# Side-chain chemistry of a minibinder for an Arsenicicoccus enzyme

The surface this binder covers is largely acidic: a helix rich in carboxylates, the proline-containing loop after it, a second loop nearby and a stretch near the C-terminus. It belongs to a mycothiol-dependent enzyme of the maleylpyruvate isomerase family, from Arsenicicoccus.

Target sequence: MTDAPAQQHAADLALLRVESARVVATVEALGADGIRHPSMCEGWTRAHAISHLSGNARAMLNLVATVEGDPTPMYPSREERDTDIERGAAATYETLLAELRDTSQQLVDALAAMPESAMSRTAQAGNDPAAMTALTGADLPGHRLREVVWHHVDLDAGYTFADAPAKAVGRWFDEAVDDLRSDPRCPPMTLRTDERDVVAIGDGRPTVSGPRAGLLLWLVRGRPDQVTAPSPDQLPHLSPDQQEDLL

Starting minibinder, 66 residues: MYELEGSEEDLEARLPGKPTRRTWLRYRRALRRELRRMRREGASDAEILEYEDYARAALAWILDNM

Structure prediction before any mutation:
């Protein structure tokens, strides 16, 4: 009988290899001036998002170590994480790109080498001791995949959720819907995707429609570029909490 | 945090002092984790909706008291 955790790990790792290469290619194309432009994350330049991806890779190597039997905290502290992001963002383009390449490859290699016995072991993920999330070894490739794809979108450099793996986008859309339903700030609406999802929230008015990837972007980043309401005045304003995306 | 954790009084008892934006983010993350766990463990749509109603009420309380 095939072990479902190992299948999850392998499938997400295969996607992660592709998406890690894609974000690096985008950063290569941006150049030294391009990385200084704003990202979709409030207060962050593209360089901040890139620096975070490198720091997240290092932090996730600590989670790999933990599930393999060498307990290592994900981050030393929230303050040290934030300081490291600023350090990387201020570095030269060449340094920042090299760090992204090196740390992304190190993490992919460590995930590929993970023994099956680590797939069910847990590590605590997060930058705040009071708000940690338990992840298994099997969860780690998918967790990094989300970081890579979402911050690749945040670079605002042509890559969108429409370019991301469709199954992952569907999974993240479903999660975003759950988040929306549990959020008291969410106004009533119906979401209608081109892929034929229909999700009612509250009294279900107005209807907001578009491709699933476009609705995902609106839900998680507040960007309405690819969504349609019956009139511009009827489009709800969303201010997503971006901090949970900054592990 | 399945069905037995679901009252605003329980949330208020766990929150020392005035809630902040940090409190909000922590609780949103915790509630998201629980929803993901519930779905992985095969909770019904009705159970998910009930938990989402609880989560919405709990987070509304936090917003009202920030």
């Amino acid at each position: 009988m095939t072990d479902a955790p190992a299948q999850q790990h392998a499938a997400d790792l295969a996607l992660l290899r592709v998406e890690s290469a894609r974000v690096v290619a985008t950063v290569e194309a941006l150049g030294a001036d391009g990385i200084r432009h704003p990202s979709m994350c409030e207060g962050w330049t593209r360089a901040h998002a890139i620096s975070h991806l490198s720091g997240n890779a290092r932090a996730m190597l600590n989670l790999v170590a933990t599930v393999e039997g060498d307990p290592t905290p994900m981050y030393p502290s929230r303050e040290e994480r934030d300081t490291d992001i600023e350090r990387g963002a201020a570095a030269t383009y060449e340094t920042l790109l090299a760090e992204l390449r090196d740390t992304s490859q190190q993490l992919v290699d460590a995930l590929a080498a993970m023994p099956e016995s680590a797939m069910s072991r847990t590590a605590q993920a997060g930058n705040d001791p009071a708000a940690m999330t338990a992840l298994t070894g099997a969860d780690l490739p998918g967790h990094r995949l989300r970081e890579v794809v979402w911050h690749h979108v945040d670079l605002d450099a042509g890559y969108t959720f429409a370019d991301a793996p469709a199954k992952a986008v569907g999974r993240w859309f479903d999660e975003a819907v759950d988040d929306l339903r549990s959020d008291p700030r969410c106004p009533p609406m119906t979401l209608r995707t081109d892929e034929r999802d229909v999700v009612a929230i509250g009294d279900g008015r107005p209807t907001v429609s578009g491709p699933r990837a476009g609705l995902l972007l609106w839900l998680v980043r507040g960007r309405p570029d690819q969504v349609t309401a019956p009139s511009p005045d009827q489009l709800p304003h969303l201010s997503p909490d971006q901090q949970e995306d900054l592990l | 945090m399945y069905e037995l954790e679901g009252s605003e009084e329980d949330l208020e008892a766990r929150l020392p002092g005035k809630p902040t934006r940090r409190t909000w983010l922590r609780y949103r993350r915790a509630l998201r984790r629980e929803l993901r766990r519930m779905r992985r463990e095969g909770a019904s749509d009705a159970e998910i909706l009930e938990y989402e109603d609880y989560a919405r009420a709990a987070l509304a309380w936090i917003l009202d008291n920030m």

Every structure and binding effect here is computed, not measured. Each step introduces one or more mutations into the parent, the best binder so far.

## The acidic helix and its surroundings

True or false: p.Arg32Glu would boost predicted affinity. False; it falls steeply. Binder Arg32, in helix 1, forms salt bridges with target Asp179 and Glu244. Glutamate probably turns that attraction into repulsion, and the variant has no reliable bound position.

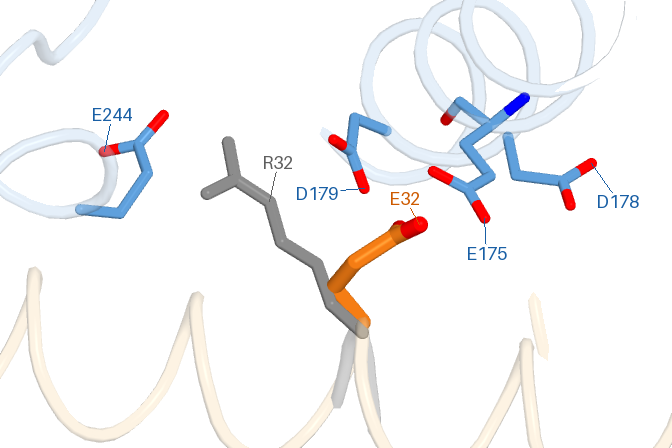
p.Arg32Glu on the parent's pose, with the old side chain gray, the new one orange, and target Glu175, Asp178, Asp179 and Glu244 blue. Each close-up shows one of several predicted models, with close polar atoms joined by dashes; the text follows the consensus of the predictions, so the two can differ.

How does the p.Arg56Leu variant bind compared with the parent? Far more weakly, by prediction. From helix 2, binder Arg56 hydrogen-bonds to the backbone of target Arg181, Asp183 and Cys186 and lies against Ser182 through Pro184. Leucine's side chain cannot donate such bonds, which may explain why no convincing complex emerges.

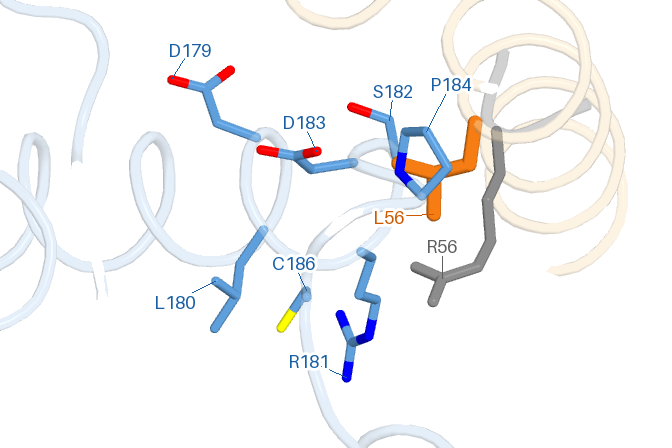
p.Arg56Leu on the parent's pose, beside target Arg181 through Pro184 and Cys186.

Is p.Arg21Leu likely to gain or lose affinity? Likely to lose a great deal, with its placement left uncertain. Binder Arg21, in helix 1, has no consistent target partner in this parent, so the contacts do not explain the loss.

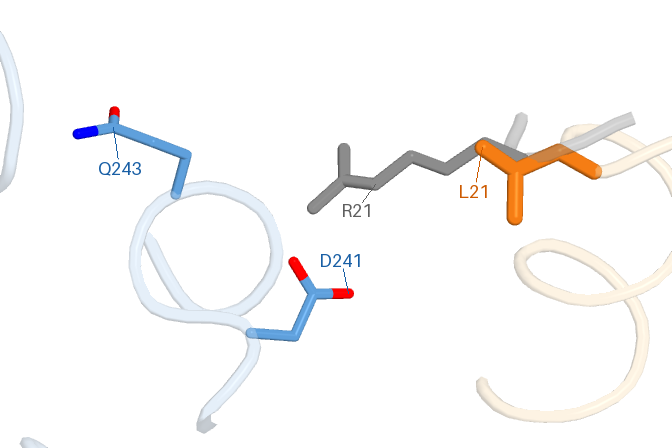
p.Arg21Leu with target Asp241 and Gln243.

True or false: p.Arg39Lys would raise predicted affinity. False; it stays about level, and the parent is kept. At this helix 1 position, lysine preserves arginine's packing and salt bridge with target Asp178, suggesting that either cation serves. Elsewhere, binder Trp24 and Arg28 pick up target Asp245, while bonds to target Asp241 and Cys186 lapse.

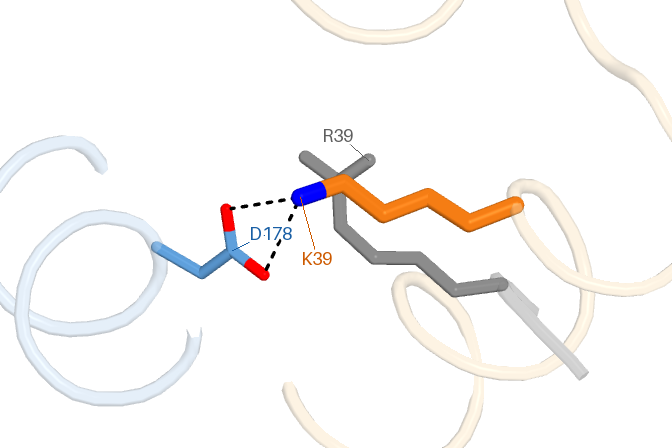
p.Arg39Lys beside target Asp178.

How does p.Arg21Tyr compare with the parent? It is predicted to bind much more weakly, without a settled pose. An aromatic ring replaces binder Arg21 no better than leucine does. Positive charge may matter near this acidic surface, though no steady contact demonstrates it.

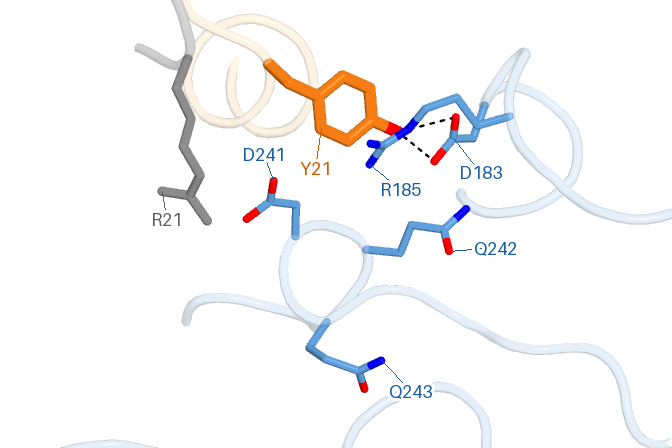
p.Arg21Tyr with target Asp183, Arg185 and Asp241 through Gln243.

Should p.Arg56Tyr gain or lose affinity? A large loss is expected, and docking becomes unreliable. Tyrosine has a hydroxyl, but its rigid ring probably cannot reproduce the hydrogen bonds from binder Arg56 to the target backbone.

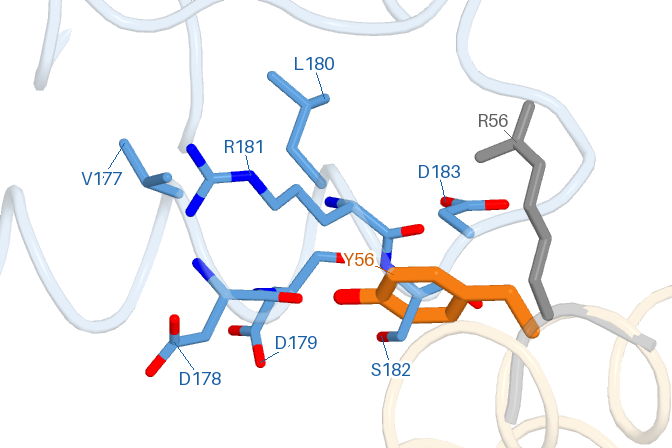
p.Arg56Tyr on the parent's pose, with target Val177 through Asp183.

## The target loops and their neighbours

True or false: p.Arg22Tyr would strengthen predicted binding. False; it weakens sharply. Binder Arg22, in helix 1, pairs with Asp128 in a target loop. Neutral tyrosine cannot keep that salt bridge, a possible reason the variant lacks a dependable pose.

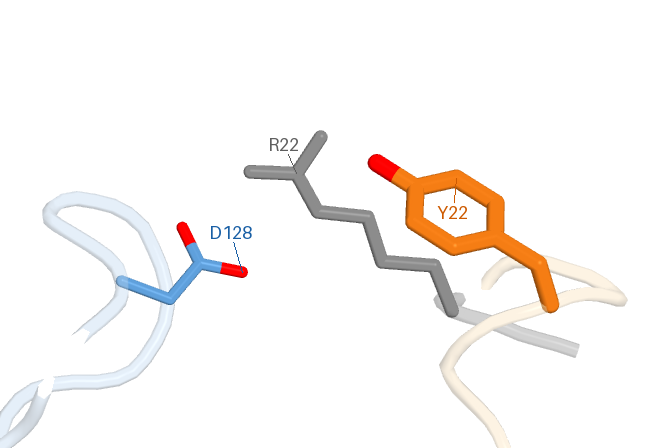
p.Arg22Tyr on the parent's pose, near target Asp128.

How does p.Arg56Thr bind relative to the parent? Far more weakly in the prediction, with no clear placement. Threonine is polar but presumably too short to reach the target backbone that binder Arg56 engages.

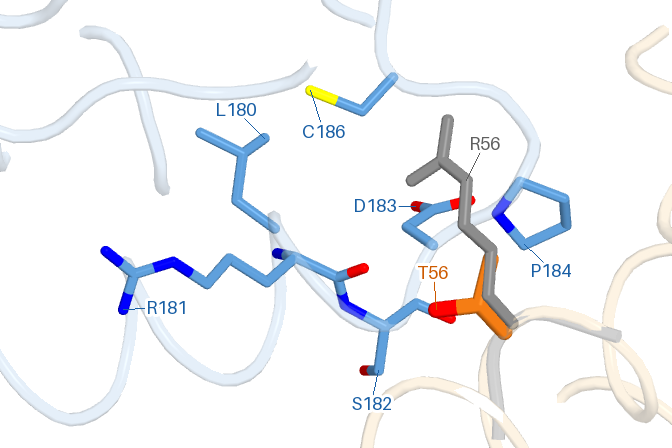
p.Arg56Thr on the parent's pose, with target Leu180 through Pro184 and Cys186.

Is p.Leu25Tyr + p.Arg29His likely to gain or lose affinity? Likely to gain, and it becomes the parent. Both original helix 1 residues only graze the target. Binder Tyr25 now rests on target Glu244, while binder His29 sits against target Ala131, hydrogen-bonding to its backbone and to target Thr133. This step alone cannot divide the credit.

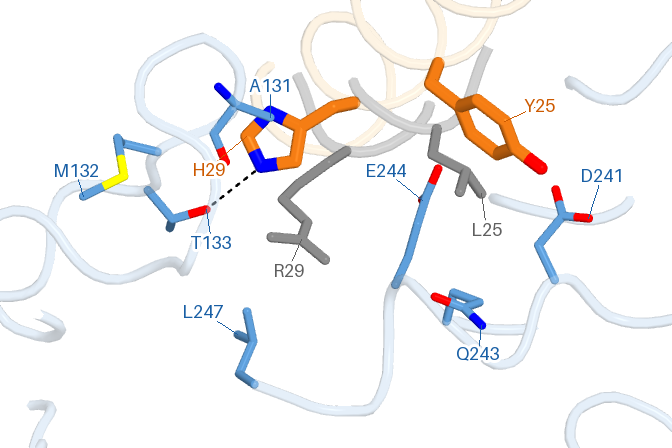
p.Leu25Tyr + p.Arg29His with target Ala131, Met132, Thr133 and Glu244.

True or false: p.Arg22Leu + p.Arg56Asp would boost computed affinity. False; it drops heavily, leaving no trustworthy complex. Binder Arg22 only brushes target Asp128 in this parent, whereas binder Arg56 still bonds to the target backbone. Aspartate would forfeit those bonds and might repel target Asp183, although the mutations are not separated here.

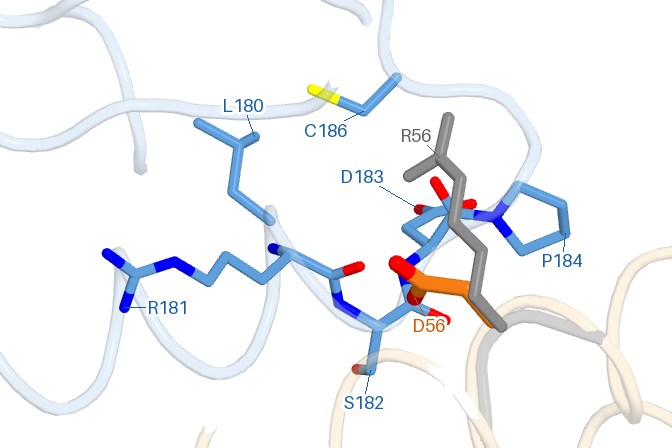
p.Arg56Asp on the parent's pose, beside target Arg181 through Pro184 and Cys186.

How does p.Glu52Asp compare with the parent? Modelled binding is far weaker and the pose uncertain. Binder Glu52, in helix 2, lies against target Asp178 and Arg181, forming a salt bridge with the latter. A carboxylate held one methylene shorter may miss that partner while still feeling the neighbouring negative charge.

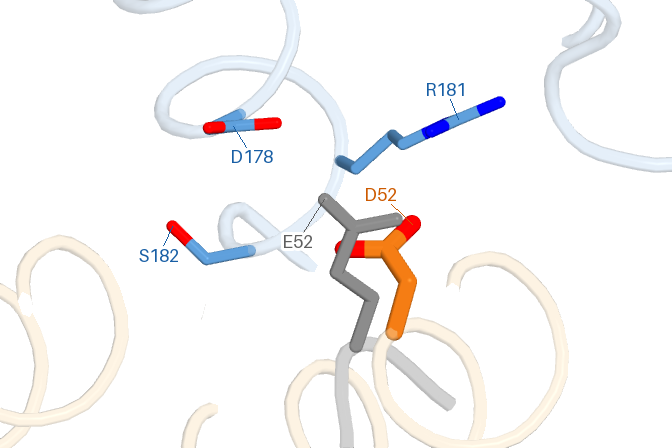
p.Glu52Asp with target Asp178, Arg181 and Ser182.

Would p.His29Tyr gain or lose affinity? It is expected to lose badly, with no reliable docking. The compact ring of binder His29 bonds to target Thr133 and the Ala131 backbone. Tyrosine is longer and probably puts its polar group out of register with this loop.

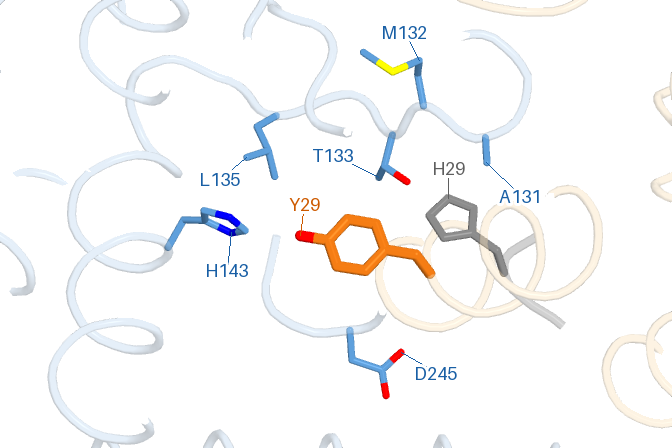
p.His29Tyr with target Ala131, Met132, Thr133 and Leu135.

True or false: p.Tyr25Leu would boost predicted affinity. True; it rises greatly, giving a new parent. Binder Leu25 gives up tyrosine's contact with target Glu244 and merely skims target Asp128. Binder His29 adds a bond to the target Met132 backbone, and binder Arg36 gains contacts with target Glu175 and Asp179, though some with target Asp183 and Pro184 disappear.

The smaller leucine may let helix 1 settle better. Only p.Arg29His now distinguishes the parent from the start, which isolates its benefit.

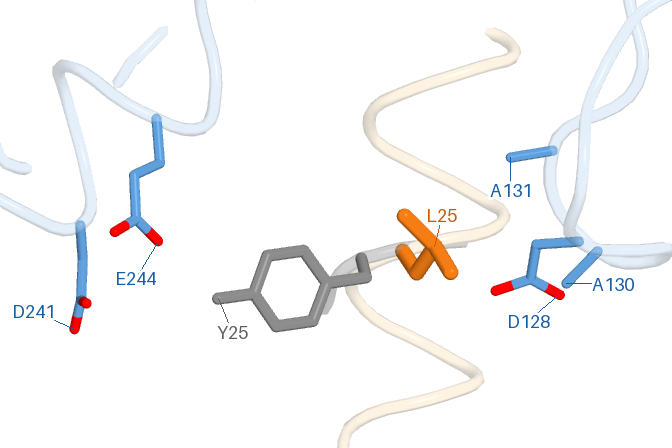
p.Tyr25Leu with target Asp128, Ala130, Ala131 and Glu244.

## The target ridge from Asp178 to Arg185

How does p.Leu35Val bind compared with the parent? About equally, by prediction, so leucine stays. Either side chain reaches from helix 1 to touch target Asp178. With valine, binder His29 loses target Met132 and binder Glu52 loses its bridge to target Arg181, at no evident net cost.

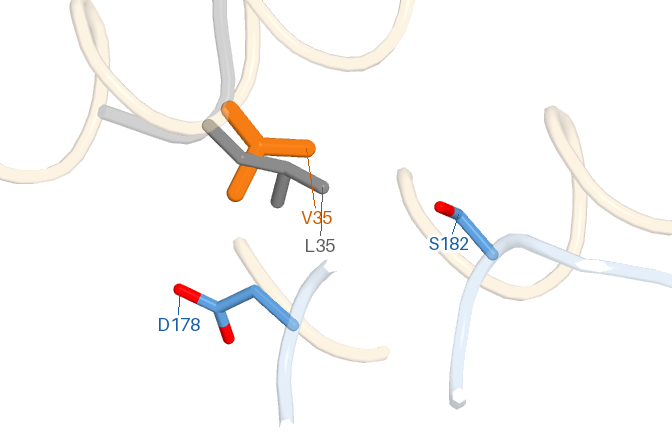
p.Leu35Val beside target Asp178 and Ser182.

Is p.Trp24Phe likely to gain or lose affinity? Likely to gain, and the mutation is carried forward. Binder Trp24, in helix 1, leans on target Pro184 and Arg185, while phenylalanine keeps only the arginine contact. A smaller ring may fit more easily, but the contacts alone do not account for the gain.

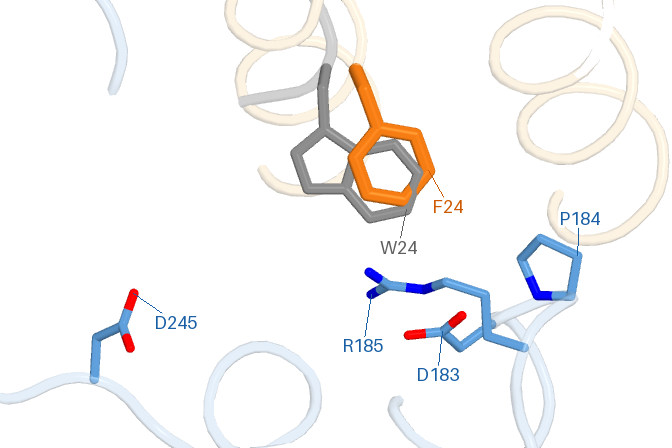
p.Trp24Phe with target Asp183, Pro184, Arg185 and Asp245.

True or false: p.Arg32Asn would improve predicted affinity. False; it falls sharply, and no firm pose remains. Binder Arg32 lies against target Asp179 and pairs with its charge. Since neutral asparagine fares poorly, as glutamate does, the position seems to need a long cation.

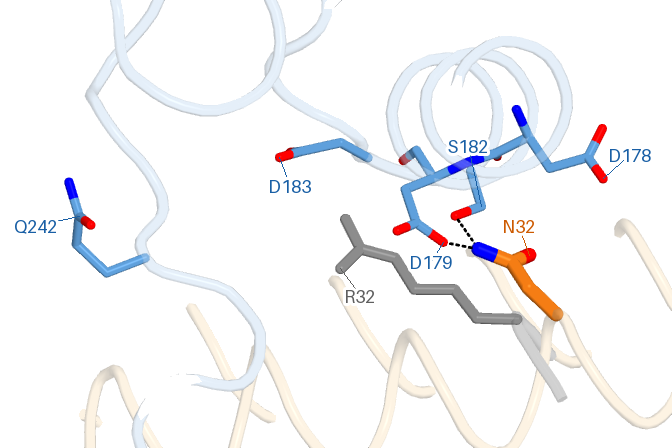
p.Arg32Asn with target Asp178, Asp179, Ser182 and Asp183.

How does p.Arg56Tyr compare with the present parent? Predicted binding is again far weaker, with placement unresolved. Binder Arg56 here bonds to the target Arg181 backbone and lies along Ser182 through Pro184. The changes in helix 1 apparently do not make it dispensable.

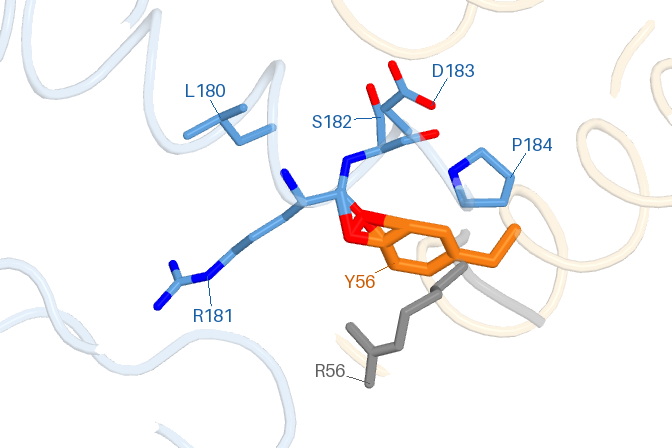
p.Arg56Tyr with target Leu180 through Pro184.

Should p.Arg21Phe + p.Glu52Leu gain or lose affinity? A large loss is predicted. In this parent, binder Arg21 forms a salt bridge with target Asp241, whereas phenylalanine hardly reaches target Arg185. Binder Leu52 retains glutamate's packing but not its bridge to target Arg181. The binder shifts, its Arg28 and Arg36 losing target Asp241 and Glu175 respectively. Lost charge pairing is a plausible cause, but neither mutation can be singled out.

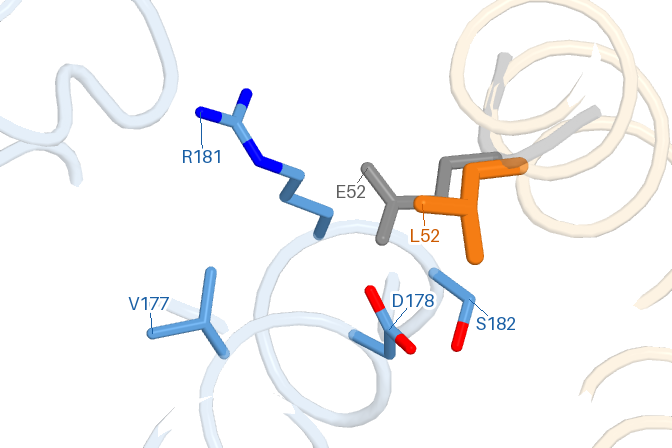
p.Glu52Leu with target Val177, Asp178, Arg181 and Ser182.

## The whole interface

The best design carries p.Trp24Phe + p.Arg29His. It is predicted to bind far better than the start, through a confidently modelled interface.

Final sequence: MYELEGSEEDLEARLPGKPTRRTFLRYRHALRRELRRMRREGASDAEILEYEDYARAALAWILDNM

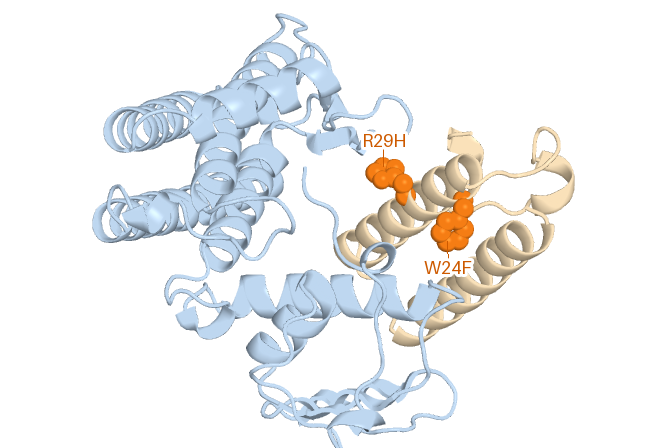
The final complex, with the target pale blue, the binder pale orange and the p.Trp24Phe + p.Arg29His side chains as orange spheres.

The predictions favor a positively charged helix 1 facing the target's carboxylates. Binder Arg21 pairs with target Asp241, binder Arg32 with target Asp179, and binder Arg36 with target Glu175 and Asp179. Binder position 39 accepts arginine or lysine opposite target Asp178. On the same binder helix, the preferred residues are histidine at 29, bonding to target Ala131 through Thr133, phenylalanine over tryptophan at 24, and leucine over tyrosine at 25. Leucine or valine serves at 35.

On helix 2, the predictions favor Arg56 for bonding to the target backbone and Glu52 for reaching target Arg181. Binder Leu49, Leu59, Ala60 and Leu63 supply nonpolar packing, though no step tests them. The changes to avoid are replacing binder arginines 21, 22, 32 or 56 with neutral or acidic residues, shortening Glu52, and enlarging His29 to tyrosine.